# An antibody interface with the HMA domain-containing protein of a Planctomycetota bacterium

The starting design is an antibody Fv that sits against a largely helical surface of its target, the HMA domain-containing protein from a Planctomycetota bacterium.

Target sequence: MLRYAVSNLGPETSQGNQEKLLAALRTVEGIKDISLTPAQKEITFNINGPEPKVKVLHAACATAGFTLGNRM

Starting design: VH: EVQLVQSGAEVKKPGESLKISCKGSGYTFTDFPIGWVRQMPGKGLEWMGFIDPQNSQTNYAPSFQGQVTISADKSISTAYLQWSSLKASDTAMYYCARQLGLVQLYVLLSWGQGTLVTVSS VL: DIQMTQSPSSLSASVGDRVTITCRASQSISSNLAWYQQKPGKAPKLLIYARGQRYSGVPSRFSGSGSGTDFTLTISSLQPEDFATYYCQQTRTLPLTFGQGTKVEIK

The predicted pose of the binder on its target:
Amino acid sequence: MLRYAVSNLGPETSQGNQEKLLAALRTVEGIKDISLTPAQKEITFNINGPEPKVKVLHAACATAGFTLGNRM
Amino acid sequence: EVQLVQSGAEVKKPGESLKISCKGSGYTFTDFPIGWVRQMPGKGLEWMGFIDPQNSQTNYAPSFQGQVTISADKSISTAYLQWSSLKASDTAMYYCARQLGLVQLYVLLSWGQGTLVTVSS
Amino acid sequence: DIQMTQSPSSLSASVGDRVTITCRASQSISSNLAWYQQKPGKAPKLLIYARGQRYSGVPSRFSGSGSGTDFTLTISSLQPEDFATYYCQQTRTLPLTFGQGTKVEIK
């Protein structure tokens, strides 16, 4: 399980914006079991194949208006 | 629960105007565009366009540009599809859908029940 | 505009059969493809988007695969409630475009 900070994900993030982030992350090849934890300002997922590059994860988050932070 | 409830079936004559509605509930209406889809009798699905209720921006499929008007009133969580002058060829089922409006991910997530529009002499 | 071509246009199958429907895009759409199910008199329902991602509540017997221009919807063991028309749709570029549909009927 990998864990990343998402600086503008929080308890105030609407359900719709969370749905957008989840959908965008589901386009990333090689990950599964994606979970958003707004209370911790984090995302988690499992690897299903080669680990995706951080640049790819960052771009997916950005598509939904979110900023990927450091790996935890 | 996300729901899209459309206005009832319409029987009209050529040349008449019409405005049908789609009311969203169970989600923040301005978070998602509302798309419209036509299905002519016995035919497949045709995407007509969408409106972003946040800023009222629209995008129309080329074949529908200038043929219909898509609008929204975000204060009542409602989108509209309207014709100024109906033609017999406008006879179809019309669906609204909550559309995921992310670049390169334009998925129709939740659909209304449809509004049957019949235009005949 | 991206043209979507489905095949077959219709098929007959028995409960328990494995059913495969194909969809071809006129140019690459990467993995940006969705599948919808429509039963007579009902609105379409989203089944799958993006690289075979099942939407909430969709049974695991539905799976999607492919990338680029060639995509497949598979129903691993057809159930009575699966007799419907299925549509693919590219979600990459506006205007959004659908395949012509595939009607799945009871044999």

All structures and effects are computed rather than measured, with each effect derived by comparing predicted interfaces. Numbering is sequential along each chain; H: and L: mark the antibody's heavy and light chains, and target residues have no prefix.

In CDR-H1, H:Asp31 hydrogen-bonds to Ser14, rests on Gly16 and forms a backbone hydrogen bond with Lys20, while H:Phe32 covers Gly16, Glu19 and Lys20. In CDR-H3, H:Arg98 forms a salt bridge with Glu19, H:Leu100 lies against Lys20, H:Leu102 against Lys20 and Ala64, and H:Leu105 against Ala23 and Thr27. The light chain surrounds Arg26, hydrogen-bonding to it through L:Tyr49, L:Gln53 and the backbone of L:Arg54.

## The surface around Lys20 and its flanking loops

Step 1 puts alanine in place of H:Leu100 and glycine in place of H:Leu102. Predicted affinity falls sharply. Both leucines lie along Lys20, whose long hydrocarbon stem suits nonpolar neighbours. The variant has no reliable pose, plausibly because that cover is gone.

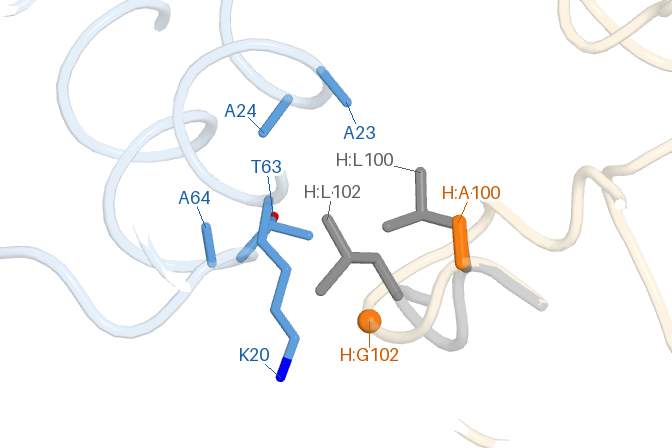
Alanine in place of H:Leu100 and glycine in place of H:Leu102 are overlaid on the earlier pose near Lys20 and Ala64, with old side chains gray, new ones orange and target residues blue. These views use one predicted model apiece and draw its polar contacts as dashes; only those that persist from model to model count as bonds in the text.

Step 2, with leucine in place of H:Phe32 and lysine in place of L:Arg51, comes out far behind in the prediction. No dependable binding mode emerges. A flat ring may suit the exposed backbone at Gly16 better than a branched chain, although L:Arg51, which grazes Glu29, could also matter.

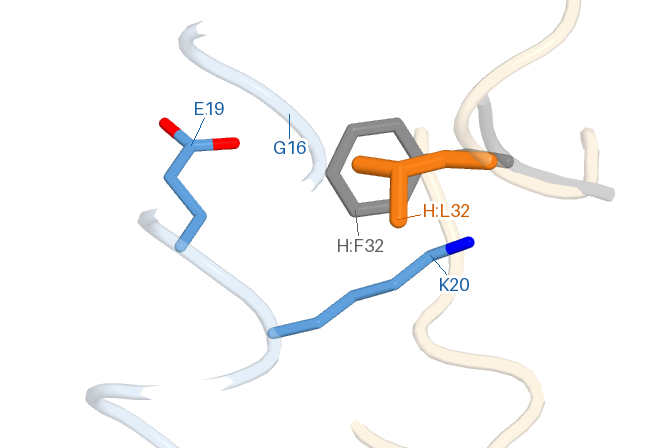
Leucine in place of H:Phe32 is shown with Gly16, Glu19 and Lys20.

In step 3, glutamate in place of H:Arg98 and methionine in place of H:Leu100 are predicted to destabilize the complex greatly. The variant's placement is uncertain, but the former salt bridge would become two like charges at Glu19, and the packing on Lys20 would fall to a more flexible chain.

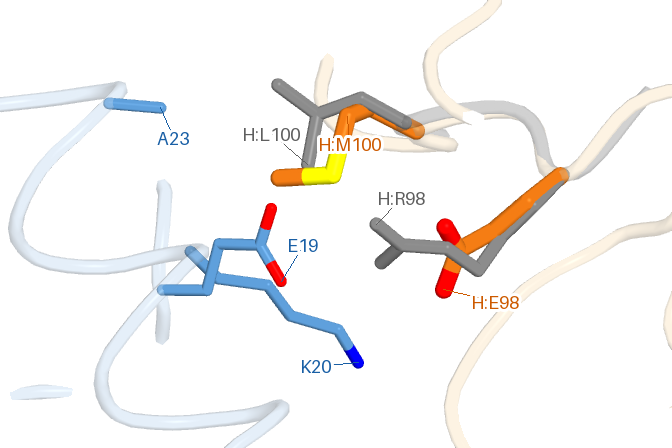
Glutamate in place of H:Arg98 and methionine in place of H:Leu100 are overlaid on the earlier pose beside Glu19, Lys20 and Ala23.

Step 4 introduces asparagine in place of H:Phe32 and lysine in place of L:Tyr49. Predicted affinity is much lower, and the docking is unresolved. The likely cost is the loss of aromatic surface over Gly16 and Lys20, over Ala23 and Arg26, or both. The lysine would also bring positive charge near Arg26.

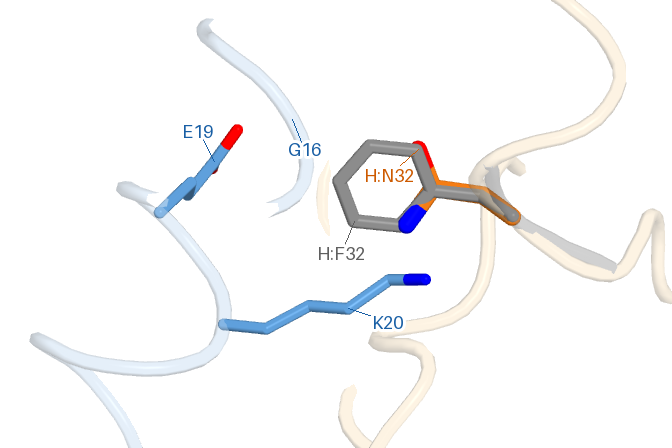
Asparagine in place of H:Phe32 is superimposed on the earlier pose with Gly16, Glu19 and Lys20.

Step 5, lysine in place of H:Gln54 with alanine in place of H:Gly101, is predicted to be very harmful. Neither original residue steadily touches the target and the variant cannot be placed reliably, so contacts do not explain the result.

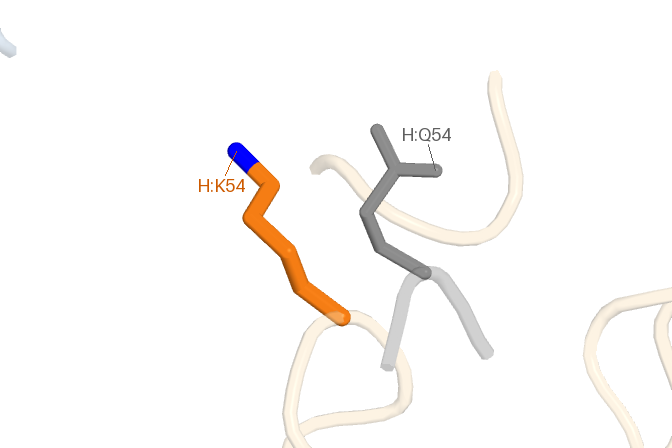
Lysine in place of H:Gln54 is shown with no target residue near enough to draw.

With tyrosine in place of H:Val103 and aspartate in place of L:Arg51 in step 6, predicted affinity falls steeply. The valine has no stable contact to lose, and the new arrangement is uncertain. Aspartate may repel Glu29, or the tyrosine may be too bulky.

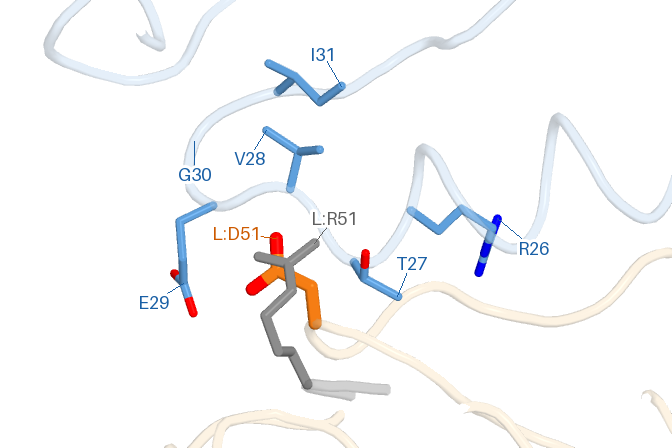
Aspartate in place of L:Arg51 appears beside the target stretch from Arg26 to Ile31, including Glu29.

Step 7 uses asparagine in place of H:Leu100 and glycine in place of L:Arg54, and comes out far behind in the prediction, without a trustworthy pose. A short polar amide probably covers the stem of Lys20 poorly, and glycine may loosen the backbone that bonds to Arg26.

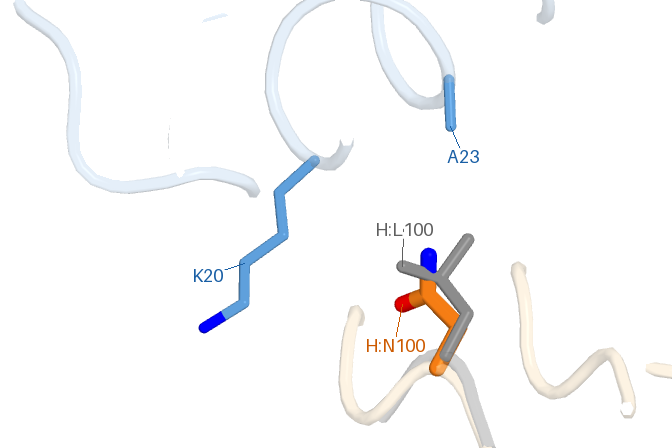
Asparagine in place of H:Leu100 is overlaid on the earlier pose near Lys20 and Ala23.

Step 8 pairs leucine in place of H:Phe32 with phenylalanine in place of L:Arg51. Predicted affinity is far lower. The new contacts cannot be assigned, but the variant gives up both the ring over Gly16 and a positive charge near Glu29.

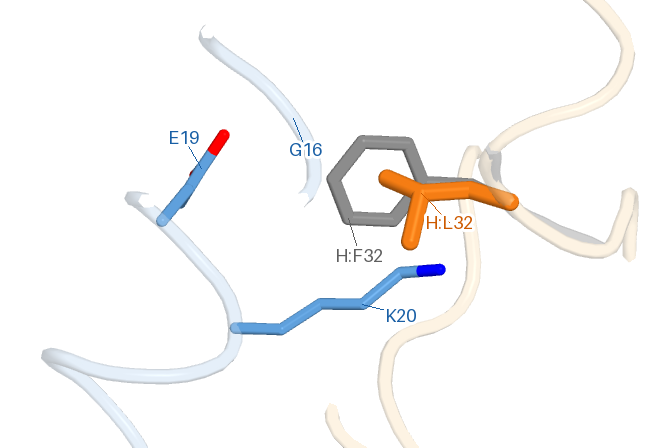
Leucine in place of H:Phe32 is laid onto the earlier pose with Gly16, Glu19 and Lys20.

## The Ala23 and Arg26 patch and its neighbours

In step 9, phenylalanine in place of H:Leu105 and isoleucine in place of L:Tyr49 are predicted to be strongly destabilizing. No clear pose results. The larger residue may crowd Ala23 and Thr27, while isoleucine cannot supply the tyrosine's hydrogen bond to Arg26.

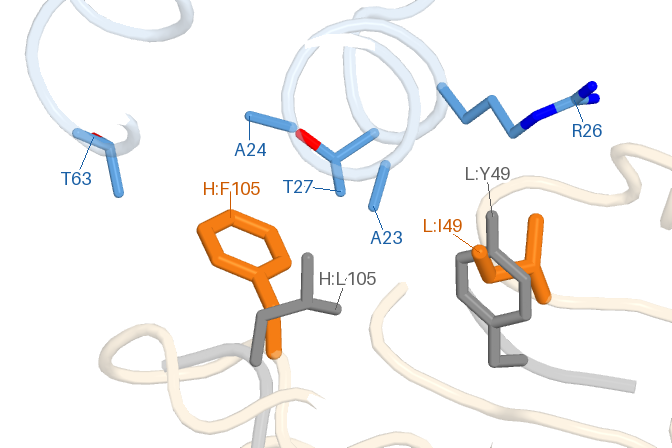
Phenylalanine in place of H:Leu105 and isoleucine in place of L:Tyr49 are shown near Ala23, Arg26 and Thr27.

Step 10 puts proline in place of L:Ala50 and aspartate in place of L:Tyr55, and predicted affinity falls. The alanine only brushes Thr27, and the proline similarly brushes Arg26 and Thr27. Aspartate trades the tyrosine's faint contact with Glu19 for a salt bridge to Arg26. However, L:Gln53 and L:Arg54 lose their hydrogen bonds to Arg26, and H:Leu105 leaves Ala23. The new bridge apparently does not repay these losses.

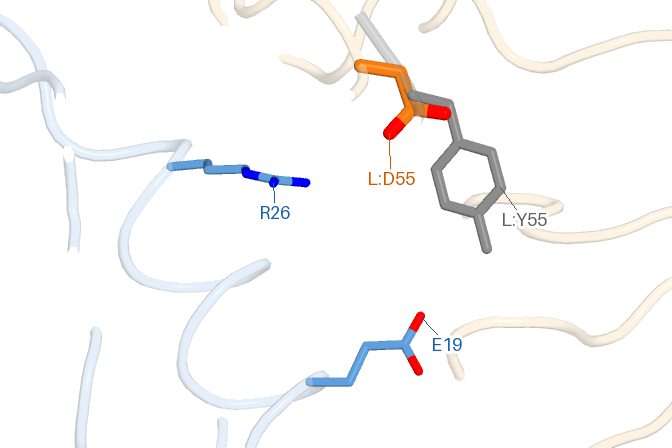
Aspartate in place of L:Tyr55 is shown with Glu19 and Arg26.

Step 11, histidine in place of H:Phe32 with leucine in place of L:Tyr49, is predicted to be very harmful. Histidine keeps Gly16 but loses Glu19 and Lys20, and leucine holds neither Ala23 nor Arg26. H:Leu105 also loses Ala23, and L:Arg54 its bond to Arg26. Fresh packing by H:Leu100 against Glu19 and Ala23, and by L:Arg51 against Glu29, seems insufficient to compensate.

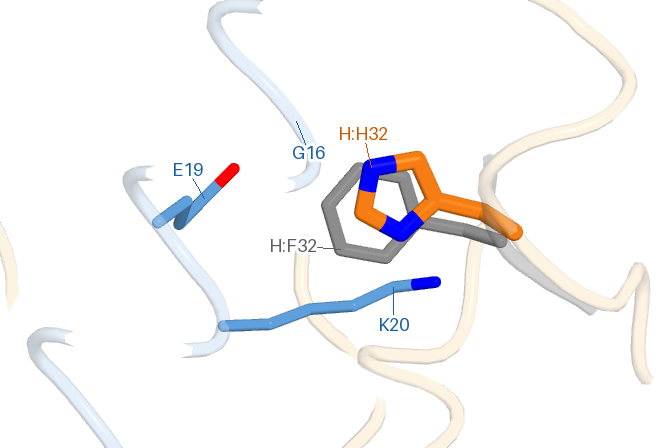
Histidine in place of H:Phe32 appears with Gly16, Glu19 and Lys20.

Step 12 brings glutamate in place of H:Gln99 and phenylalanine in place of H:Leu102. Predicted affinity is much lower. The ring retains Lys20 and Ala64 and adds Ala24 and Thr63, and L:Ala50 settles against Thr27, but L:Gln53 loses its hydrogen bond to Arg26. Neither H:Gln99 nor its replacement steadily contacts the target. The contacts hardly account for so large a drop; strain from the ring or a poorly accommodated charge might.

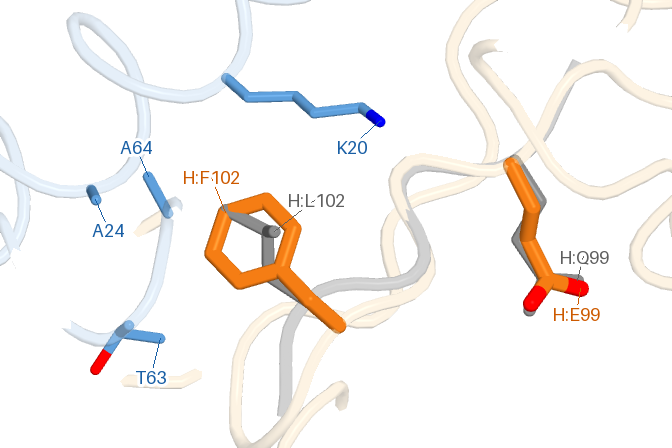
Glutamate in place of H:Gln99 and phenylalanine in place of H:Leu102 are shown with Lys20, Ala24, Thr63 and Ala64.

With asparagine in place of L:Tyr49 and methionine in place of L:Tyr55, step 13 comes out far behind in the prediction. Its binding geometry is undetermined. Asparagine is probably too small to span Ala23 and Arg26, and the ring at the edge of Glu19 is removed as well.

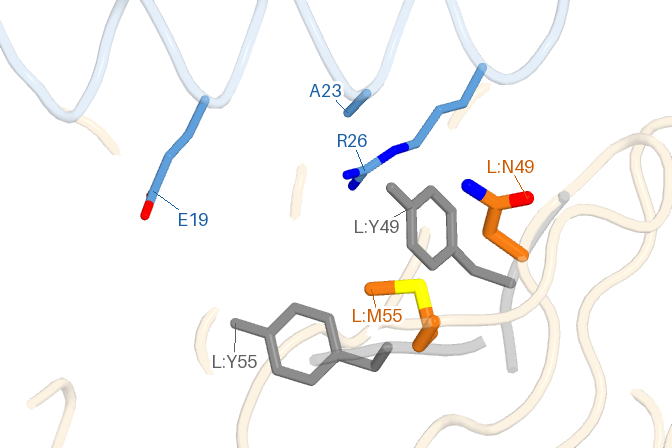
Asparagine in place of L:Tyr49 and methionine in place of L:Tyr55 appear with Glu19, Ala23 and Arg26.

Step 14 combines leucine in place of H:Phe32 with lysine in place of L:Arg54. Predicted affinity falls sharply, and no pose is reliable. Lysine preserves the charge and could in principle keep the backbone bond to Arg26. Suspicion therefore rests on losing the ring over Gly16, as in steps 2 and 8, though that mutation is never tested alone.

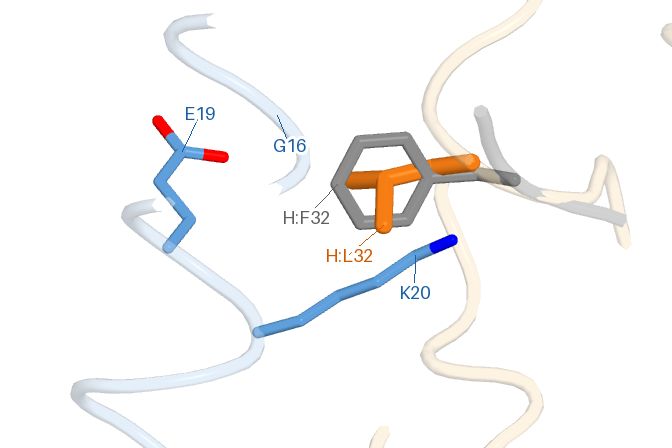
Leucine in place of H:Phe32 is drawn beside Gly16, Glu19 and Lys20.

## The rim at Glu29, Thr63 and Ser14

Step 15 puts proline in place of H:Val103 and lysine in place of L:Gly52. Predicted affinity rises. Neither original residue has a steady target contact, whereas the lysine forms a salt bridge with Glu29 and the proline lightly touches Thr63. The added charge pair, a stiffer CDR-H3 or both may be responsible. This variant replaces the starting design as the best design so far, and both mutations are carried forward.

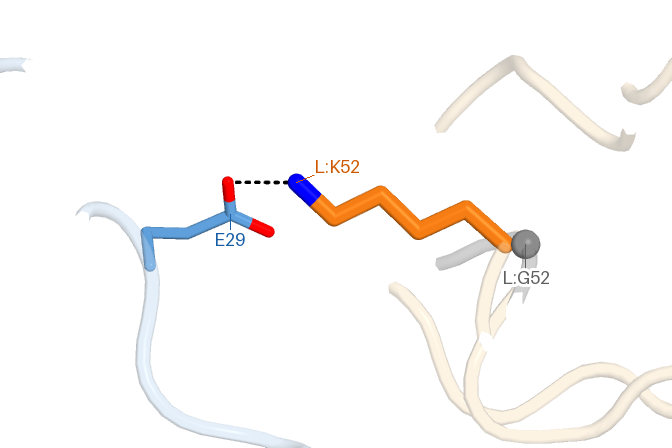
Lysine in place of L:Gly52 is shown with Glu29.

In step 16, lysine in place of H:Gln54 and valine in place of H:Pro103 give far lower predicted affinity than the best design so far. Valine grazes Thr63 just as proline does, and neither H:Gln54 nor the lysine engages the target, so contacts offer no explanation. Proline may help shape the loop, but the same lysine also appears in step 5 and could itself be harmful. Neither mutation is kept.

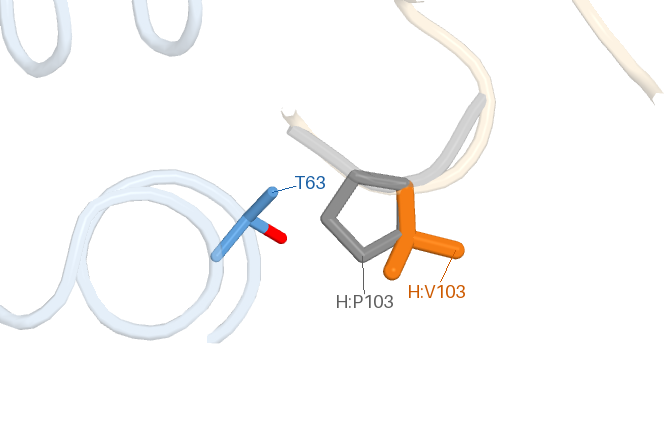
Valine in place of H:Pro103 is shown with Thr63.

Step 17, glutamate in place of H:Asp31 with histidine in place of H:Gln104, is predicted to stabilize the complex. Glutamate keeps the bonds to Ser14 and Lys20 and adds a hydrogen bond to Asn17, plausibly through its longer reach. It gives up the packing on Gly16, and H:Phe32 loses Glu19. Histidine, like the glutamine, has no persistent target contact, but an indirect contribution cannot be excluded. Both mutations are kept.

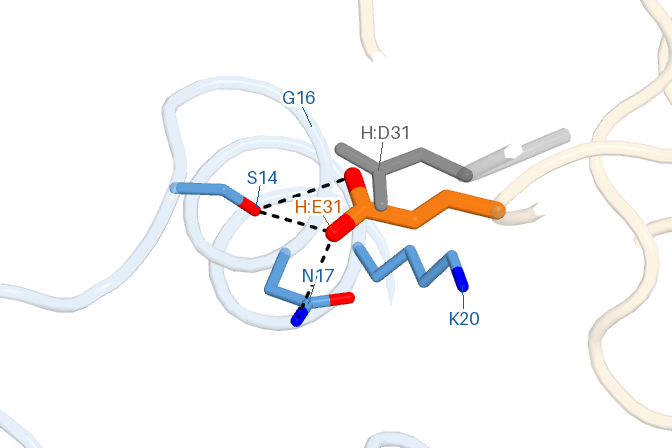
Glutamate in place of H:Asp31 is shown with Ser14, Gly16, Asn17 and Lys20.

## The whole interface

The overall best design comes from step 17 and carries H:Glu31, H:Pro103, H:His104 and L:Lys52. Its predicted affinity is far higher than that of the starting design, and its interface is modelled with confidence.

Final design: VH: EVQLVQSGAEVKKPGESLKISCKGSGYTFTEFPIGWVRQMPGKGLEWMGFIDPQNSQTNYAPSFQGQVTISADKSISTAYLQWSSLKASDTAMYYCARQLGLPHLYVLLSWGQGTLVTVSS VL: DIQMTQSPSSLSASVGDRVTITCRASQSISSNLAWYQQKPGKAPKLLIYARKQRYSGVPSRFSGSGSGTDFTLTISSLQPEDFATYYCQQTRTLPLTFGQGTKVEIK

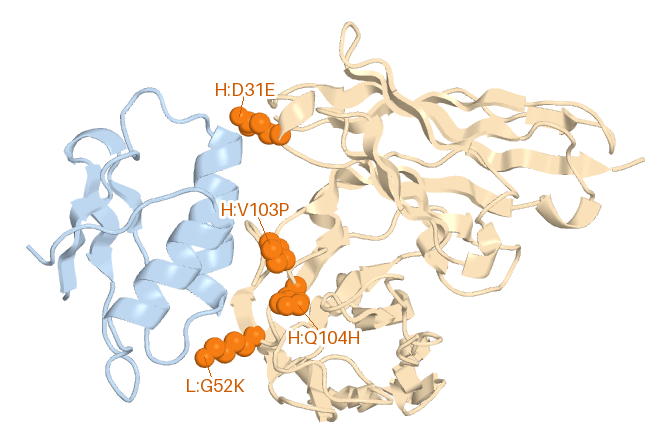
The final complex is shown with the target pale blue, the binder pale orange and the side chains that differ from the start as orange spheres.

The predictions favor a binder that covers the helical surface with nonpolar side chains: H:Phe32 over Gly16 and Lys20, H:Leu100 along Lys20, H:Leu102 between Lys20, Thr63 and Ala64, and H:Leu105 on Ala23 and Thr27. At Arg26 they favor the ring and hydroxyl of the framework residue L:Tyr49, together with hydrogen bonds from L:Gln53 and the L:Arg54 backbone.

Around this core they favor complementary polar groups. Glu19 takes a salt bridge from H:Arg98 and a hydrogen bond from L:Tyr55, Glu29 pairs with both L:Arg51 and L:Lys52, and H:Glu31 reaches Ser14 and Asn17. H:Pro103 and H:His104 accompany the gains without a clear contact role.

The predictions disfavor replacing H:Phe32 or L:Tyr49, shrinking or enlarging the CDR-H3 leucines, placing acids opposite Glu19 or Glu29, and adding contacts at the expense of the bonds to Arg26. Because every step changes two residues, these preferences for individual positions remain inferences.